Client: My target is a reverse transcriptase-like protein from Nitrososphaerota, possibly a single domain of it: MGLTVYIDGGAGDDPKYGFFVKENGRARCERAAGLTNMEAEYHALRLALEWLRGEGAQDEEIVVYSDSKTMVSQVNHEYGINSDELRGLAMDIWPIIGEFSSLSLRWIRRRDNPAGKMLGS

My starting binder is a nanobody: EVQLVESGGGVVQPGGSLRLSCAASGFPVNKAVMYWYRQAAGIERELIARIFRLGLTNYVDSVKGRFTISRDNSENTMYLQMNSLRAEDTGLYYCAKNSRDSSGRRYLIWGQGTLVTVSS

Here is the predicted structure of the unmutated complex.
């Protein structure tokens, strides 16, 4: 038994980012005014990680799914991060990920990501 | 000293209900990640439900919708409400608490268990 968290973020006329927890339907959404699409994706991950930390889930099996292949690959150290803003966000996120004993960040197709519907994107 | 004491087990007919209690001492239940496990004869102990610090709950599919984990902070007690009990729910039920030793290694603190028997 593990936790499955879906994240999504987007820019546009009503920018938002957030997460959805598969096992009980817990969801959280925040406004993302002034963020790029990529910044919103990073903030979605940060929000989910901070919430998981507050719940004390650091020792649980966790998978986090995102439909942003670029963010997933950058955070997983598979791609470089050339933007100073995104690098700053990654530098905030990596220590939080390091608190978790069994957390993985994985890519999924947009059509398989329920967090997109939750955000209305 | 951290201690967990389960109670409320017994014999019940299929379709019946039981409420298990896990009385905790040495820590506040609302500051811990806590669990219910069960063990049927001849198989490994199985995690069935957990409750996180801020109240998130999580269940295995076999008990989802029938069992409810909760806690009462004033009594420092965690509960498992078991409804619509089935023969396959028979087993020894344990509560557990997530802990870390002085070197940071995770371990569980266990109660003694309480026996639930579902039979006609």
């Amino acid at each position: 038994m593990g936790l499955t968290v879906y994240i999504d973020g987007g820019a546009g006329d009503d920018p938002k980012y957030g997460f959805f927890v598969k096992e009980n339907g817990r969801a959280r959404c925040e406004r993302a005014a002034g963020l790029t699409n990529m910044e919103a994706e990073y903030h979605a991950l940060r929000l989910a990680l901070e919430w998981l930390r507050g719940e004390g889930a650091q020792d649980e099996e966790i998978v986090v799914y995102s439909d942003s292949k670029t963010m997933v690959s950058q955070v997983n150290h598979e791609y470089g991060i050339n933007s100073d803003e995104l690098r700053g966000l990654a530098m905030d996120i990596w220590p939080i990920i390091g608190e978790f004993s069994s957390l993985s960040l994985r890519w999924i197709r947009r059509r398989d990501n329920p967090a997109g519907k939750m955000l209305g994107s | 000293e951290v201690q967990l004491v389960e109670s409320g087990g017994g014999v019940v007919q299929p379709g019946g209900s039981l409420r298990l209690s896990c009385a905790a001492s040495g820590f506040p239940v609302n500051k811990a990640v806590m669990y219910w496990y069960r063990q049927a004869a001849g198989i490994e102990r199985e995690l069935i439900a957990r409750i996180f610090r801020l109240g998130l709950t999580n269940y295995v599919d076999s008990v989802k919708g029938r069992f409810t984990i909760s806690r009462d902070n004033s009594e420092n007690t965690m509960y498992l409400q078991m409804n619509s009990l089935r023969a396959e729910d028979t087993g020894l039920y344990y509560c557990a608490k997530n802990s870390r030793d002085s070197s940071g290694r995770r371990y569980l603190i266990w109660g003694q268990g309480t026996l639930v028997t579902v039979s006609s």

How does it sit on the target?

Consultant: All the structures and changes in binding here come from computation, not measurement. Numbering is sequential along each chain, not by an antibody scheme.

The binder's CDR2 lays F52, L54 and L56 across a surface that includes target L3, on a strand, and W51, G54 and E55, on a helix. Binder R53 and target E55 share a backbone hydrogen bond. In the acidic target loop nearby, E60 forms salt bridges with binder R50 and R106 and a hydrogen bond with Y35, while target D59 pairs with binder N98 and R100. Target M1 rests against binder L47, R50, N58 and V60.

Each variant is compared with the parent sequence, meaning the best design so far.

Client: What happens with L to N at position 56 and R to K at position 106?

Consultant: The pair is predicted to be strongly damaging. Binder L56 lies against target L3, N24, W51 and E55, and R106 engages target D59 and E60, whereas the variant cannot be placed reliably. Asparagine may be too polar for that patch, and lysine offers fewer hydrogen bonds than arginine, but their effects cannot be separated.

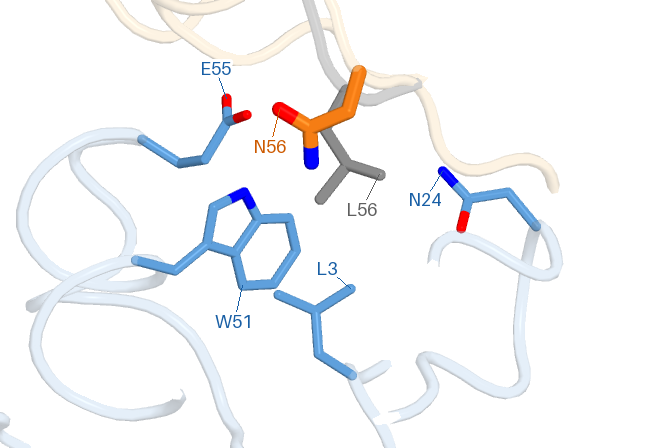
L to N at position 56, laid onto the parent's pose, with the old side chain gray, the new one orange and target L3, N24, W51 and E55 blue. In every panel, a dashed line is a polar contact in that particular model; only those that persist from model to model count as bonds in the text.

Client: And L to F at position 56?

Consultant: This substitution is predicted to boost binding. Phenylalanine keeps leucine's partners and also reaches target V21 and R26, probably because its broad ring covers more of the patch. Its backbone gains a hydrogen bond to target E55, and binder R50 gains one to the backbone of target G2. This variant becomes the parent sequence.

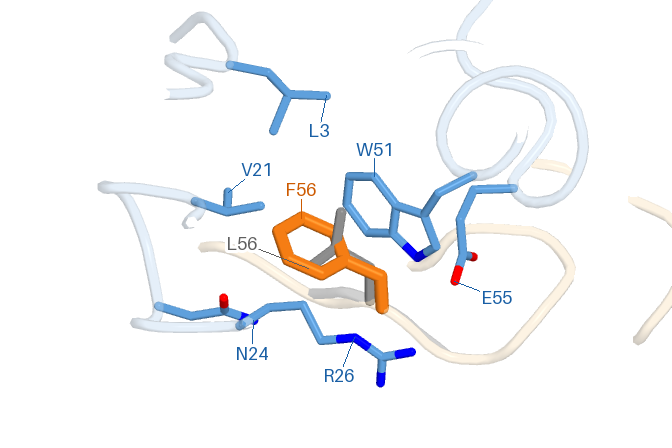
L to F at position 56, with target L3, V21, N24, R26, W51 and E55.

Client: What about R to F at position 50?

Consultant: It is predicted to be highly deleterious. This CDR2 arginine forms hydrogen bonds with the backbone of target M1 and G2 and a salt bridge with E60. A phenyl ring can do neither, which may explain why no dependable binding arrangement emerges.

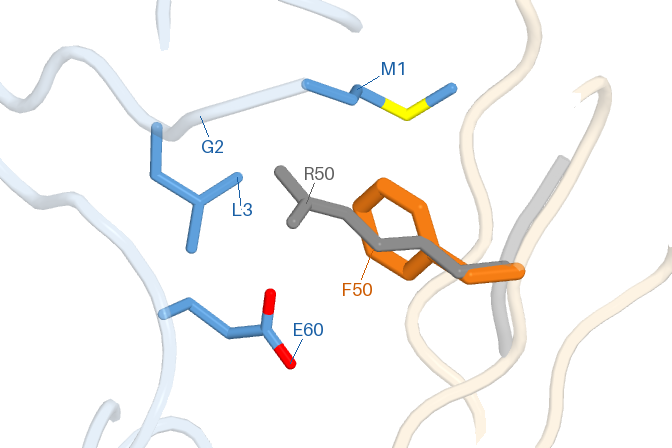
R to F at position 50, with target M1, G2, L3 and E60.

Client: How about V to L at position 29 with N to T at position 58?

Consultant: Together they are predicted to be neutral. Neither residue at CDR1 position 29 has lasting contact with the target, and threonine at CDR2 position 58, like asparagine, only grazes target M1, L3 and E23. Binder Y35 stops packing against target E60, and binder F56 loses its backbone hydrogen bond, at no evident net cost. The parent sequence stays.

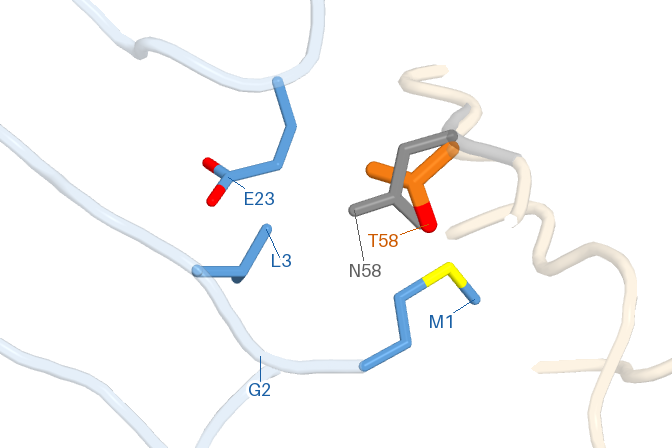
N to T at position 58, with target M1, G2, L3 and E23.

Client: And L to R at position 54?

Consultant: That is predicted to be tolerated, with binding about the same. Arginine keeps leucine's contacts with target G54 and E55 and adds a hydrogen bond to the G54 backbone. Such a bond may gain little where water competes for the same groups. The substitution is not carried forward.

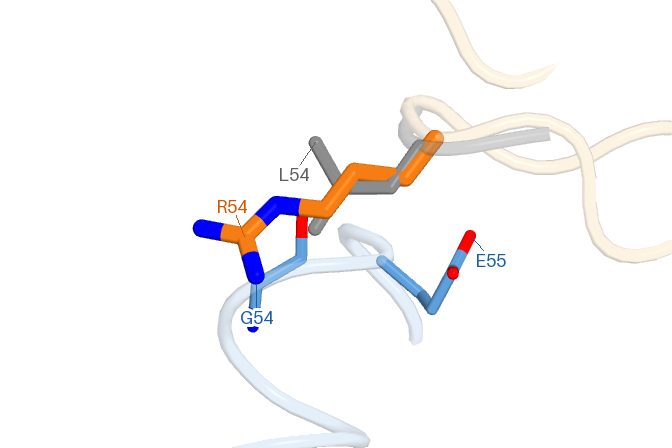
L to R at position 54, with target G54 and E55.

Client: What of R to W at position 50 with L to S at position 54?

Consultant: This variant is predicted to diminish binding sharply. It has no reliable pose. Tryptophan cannot replace arginine's charge beside target E60, and serine offers less surface to target G54 and E55. Given the earlier result at position 50, I suspect the lost arginine, though serine may contribute.

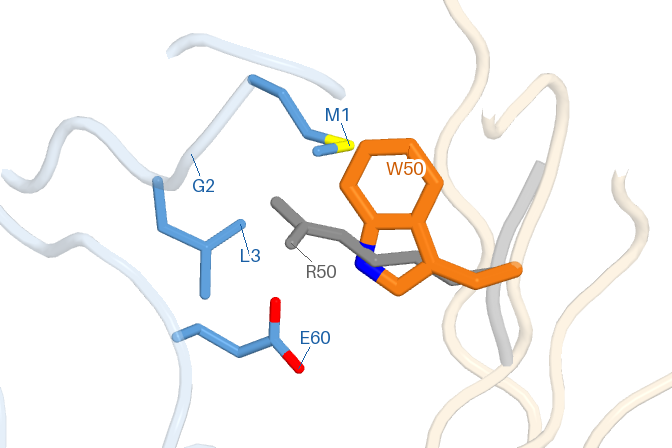
R to W at position 50, with target M1, G2, L3 and E60.

Client: What about F to W at position 52 and F to H at position 56?

Consultant: The combination is predicted to be severely damaging. In the parent sequence, binder F52 nestles among target L3, E55, A57 and E60, and binder F56 covers the adjoining patch. The variant's placement is uncertain. Tryptophan could be too bulky, histidine too polar, or both.

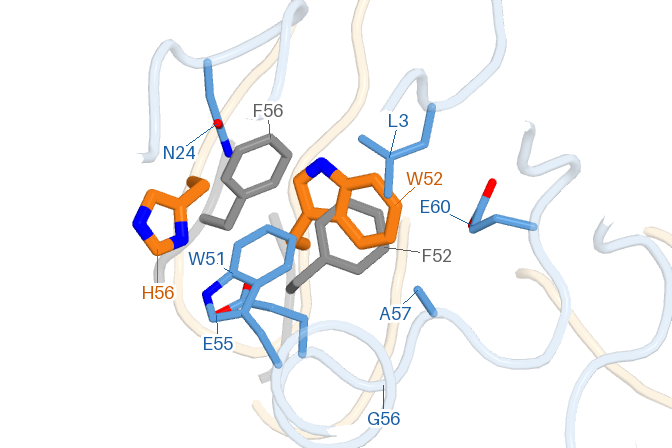
F to W at position 52 and F to H at position 56, with target residues including L3, W51, E55 and E60.

Client: And F to K at position 52 with F to Y at position 56?

Consultant: These are predicted to be strongly deleterious. Both phenylalanines touch target L3 and E55, but the variant settles into no convincing arrangement. Lysine puts a charge near a hydrophobic side chain, and tyrosine adds a hydroxyl that needs room and a partner. Either could be responsible.

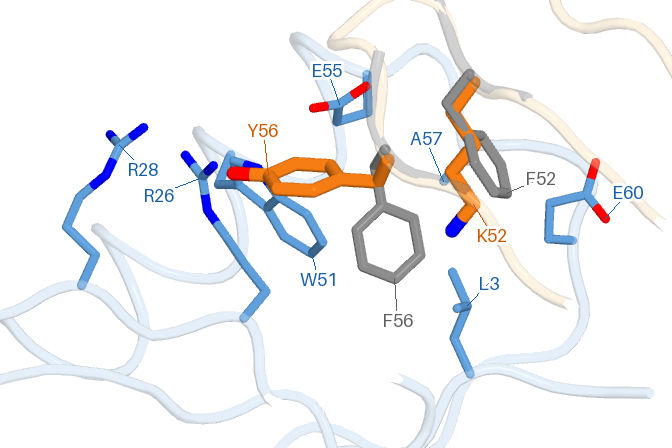
F to K at position 52 and F to Y at position 56, laid onto the parent's pose, with target residues including L3, R26, W51, E55 and E60.

Client: What does R to Y at position 106 do?

Consultant: It is predicted to diminish binding greatly. Tyrosine at this CDR3 position still leans on target D59, but the salt bridge to E60 is gone. Binder Y35 also loses its packing against target E60, and binder N98 its hydrogen bond to target D59. The arginine seems to help organize the whole grip on the acidic loop.

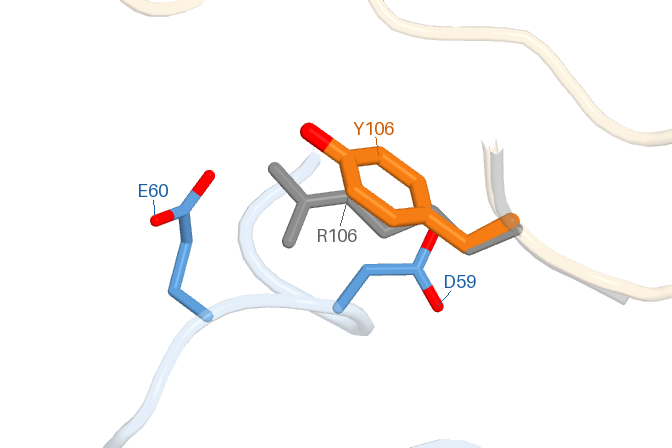
R to Y at position 106, with target D59 and E60.

Client: How about V to I at position 29 and Y to I at position 107?

Consultant: The pair is predicted to be advantageous. Neither position, in CDR1 and CDR3 respectively, touches the target consistently before or after, so the contacts do not explain the gain. An effect on loop shape is possible, and neither substitution can take the credit alone. Both join F56 in the parent sequence.

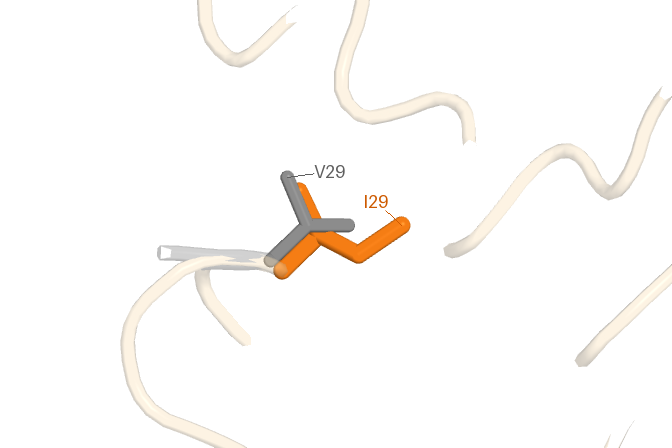
V to I at position 29, with no target residue close enough to be drawn.

Client: And N to Y at position 58?

Consultant: That substitution is predicted to be very damaging. Binder N58 now sits against target M1 and E23, and with tyrosine there is no trustworthy pose. Since the variant with threonine here is tolerated, the site may have room only for a small side chain.

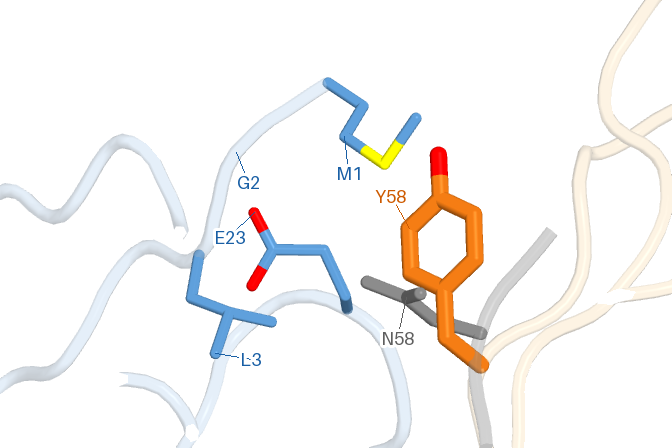
N to Y at position 58, with target M1, G2, L3 and E23.

Client: What if F to H at position 56 accompanies N to Y at position 58?

Consultant: That too is predicted to be highly deleterious. The parent's contacts around target W51 and M1 give way to an uncertain placement. Tyrosine at position 58 causes a large predicted loss by itself, so this says little about histidine.

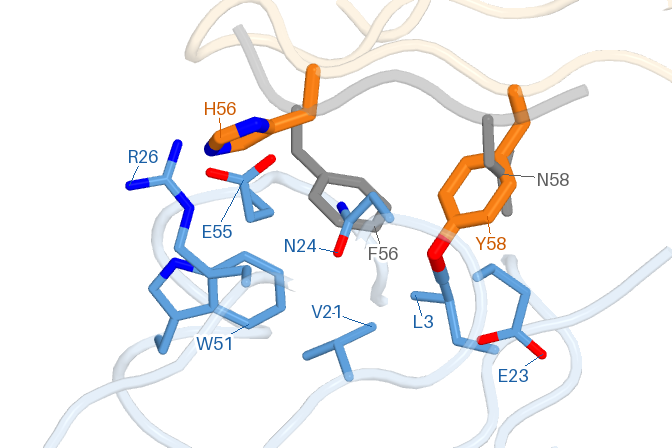
F to H at position 56 and N to Y at position 58, with target residues including L3, E23, N24 and W51.

Client: What about F to I at position 52 with N to F at position 58?

Consultant: Together they are predicted to diminish binding steeply. The variant cannot be positioned with confidence. Isoleucine may fill the space by target L3 and A57 less well than a flat ring, while phenylalanine may crowd target M1 and E23.

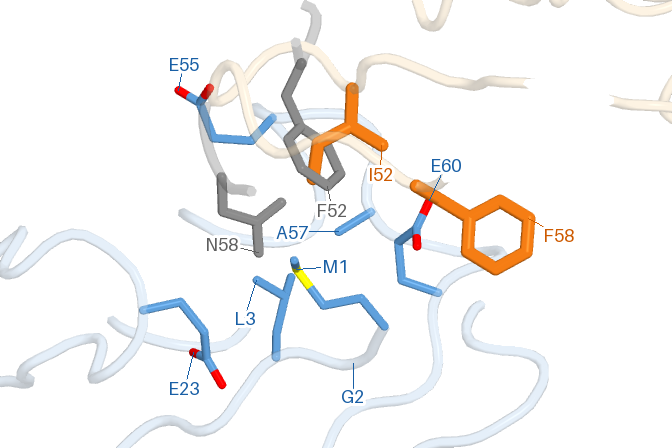
F to I at position 52 and N to F at position 58, with target residues including M1, L3, E23 and A57.

Client: And R to H at position 50?

Consultant: Histidine here is predicted to be severely damaging. It still touches target M1 but loses the salt bridge to E60. Packing is also lost between binder Y35 and target E60, and between binder F52 and target L3. Histidine is shorter than arginine and mostly uncharged, so every replacement seen here fits a need for a long, positive side chain.

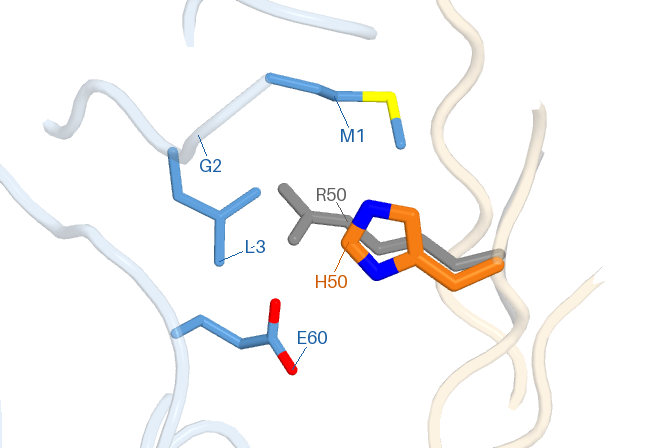
R to H at position 50, with target M1, G2, L3 and E60.

Client: What happens with F to V at position 52?

Consultant: It is predicted to be strongly deleterious. Phenylalanine spans target L3, E55, A57 and E60, whereas valine yields no reliable pose and is probably too small to reach them all. As a lone substitution, it gives direct evidence that F52 matters.

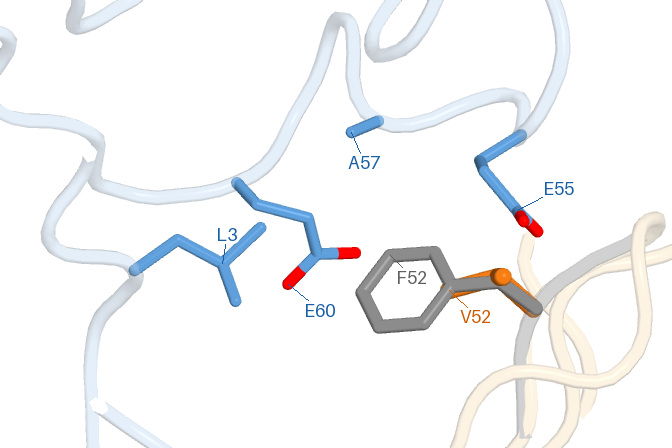
F to V at position 52, laid onto the parent's pose, with target L3, E55, A57 and E60.

Client: And F to Y at position 52 with Y to T at position 59?

Consultant: This variant is predicted to diminish binding greatly. Yet tyrosine at position 52 meets the same target residues as phenylalanine, and CDR2 position 59 only brushes target M1 either way. The contacts leave the loss unexplained, and it could come from either substitution.

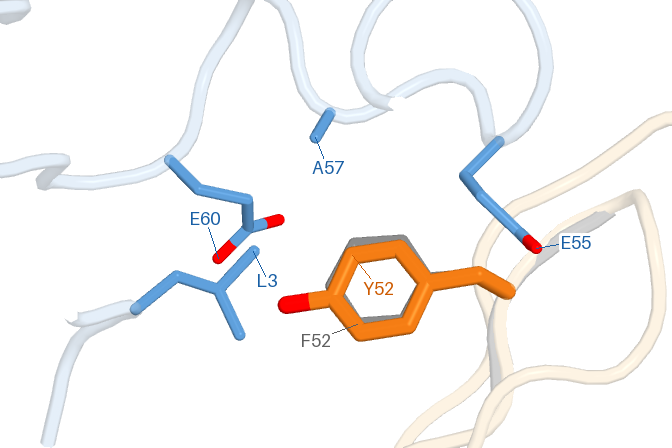
F to Y at position 52, with target L3, E55, A57 and E60.

Client: Which design comes out best overall?

Consultant: It carries V to I at position 29, L to F at position 56 and Y to I at position 107, which together are predicted to boost binding greatly over the start. Its interface is modelled with confidence and includes a backbone hydrogen bond from binder T57 to target N24.

Its sequence is: EVQLVESGGGVVQPGGSLRLSCAASGFPINKAVMYWYRQAAGIERELIARIFRLGFTNYVDSVKGRFTISRDNSENTMYLQMNSLRAEDTGLYYCAKNSRDSSGRRILIWGQGTLVTVSS

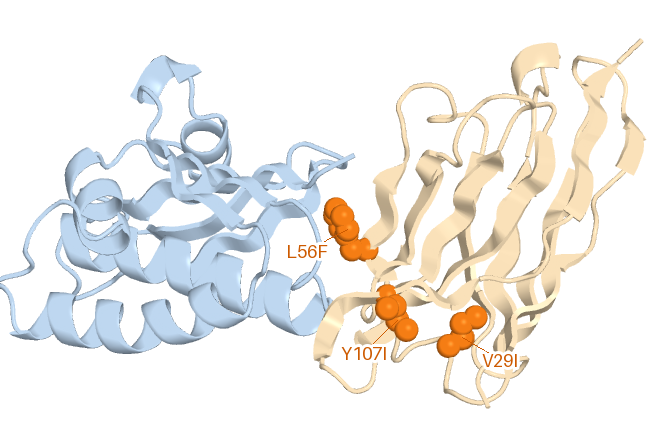
The whole final complex, with the target pale blue, the binder pale orange and the side chains that differ from the start as orange spheres.

Client: So what does this target want from a binder?

Consultant: The predictions favor hydrophobic rings beside a cluster of positive charge. In CDR2, that means phenylalanine at position 52, against target L3 and A57, and at position 56, over target L3, V21 and W51. They favor arginine at binder positions 50 and 106 to pair with target E60, with binder Y35, N98 and R100, which no variant alters, completing the hold on the acidic loop.

Binder position 58 appears to suit a small side chain, and position 54 accepts leucine or arginine. Isoleucines at positions 29 and 107 are favored as a pair, for no clear reason. The predictions argue against aromatic replacements for R50 or R106, a large ring at position 58, or shrinking F52. Variants with more polar residues at position 52 or 56 also fare poorly, though always alongside another substitution.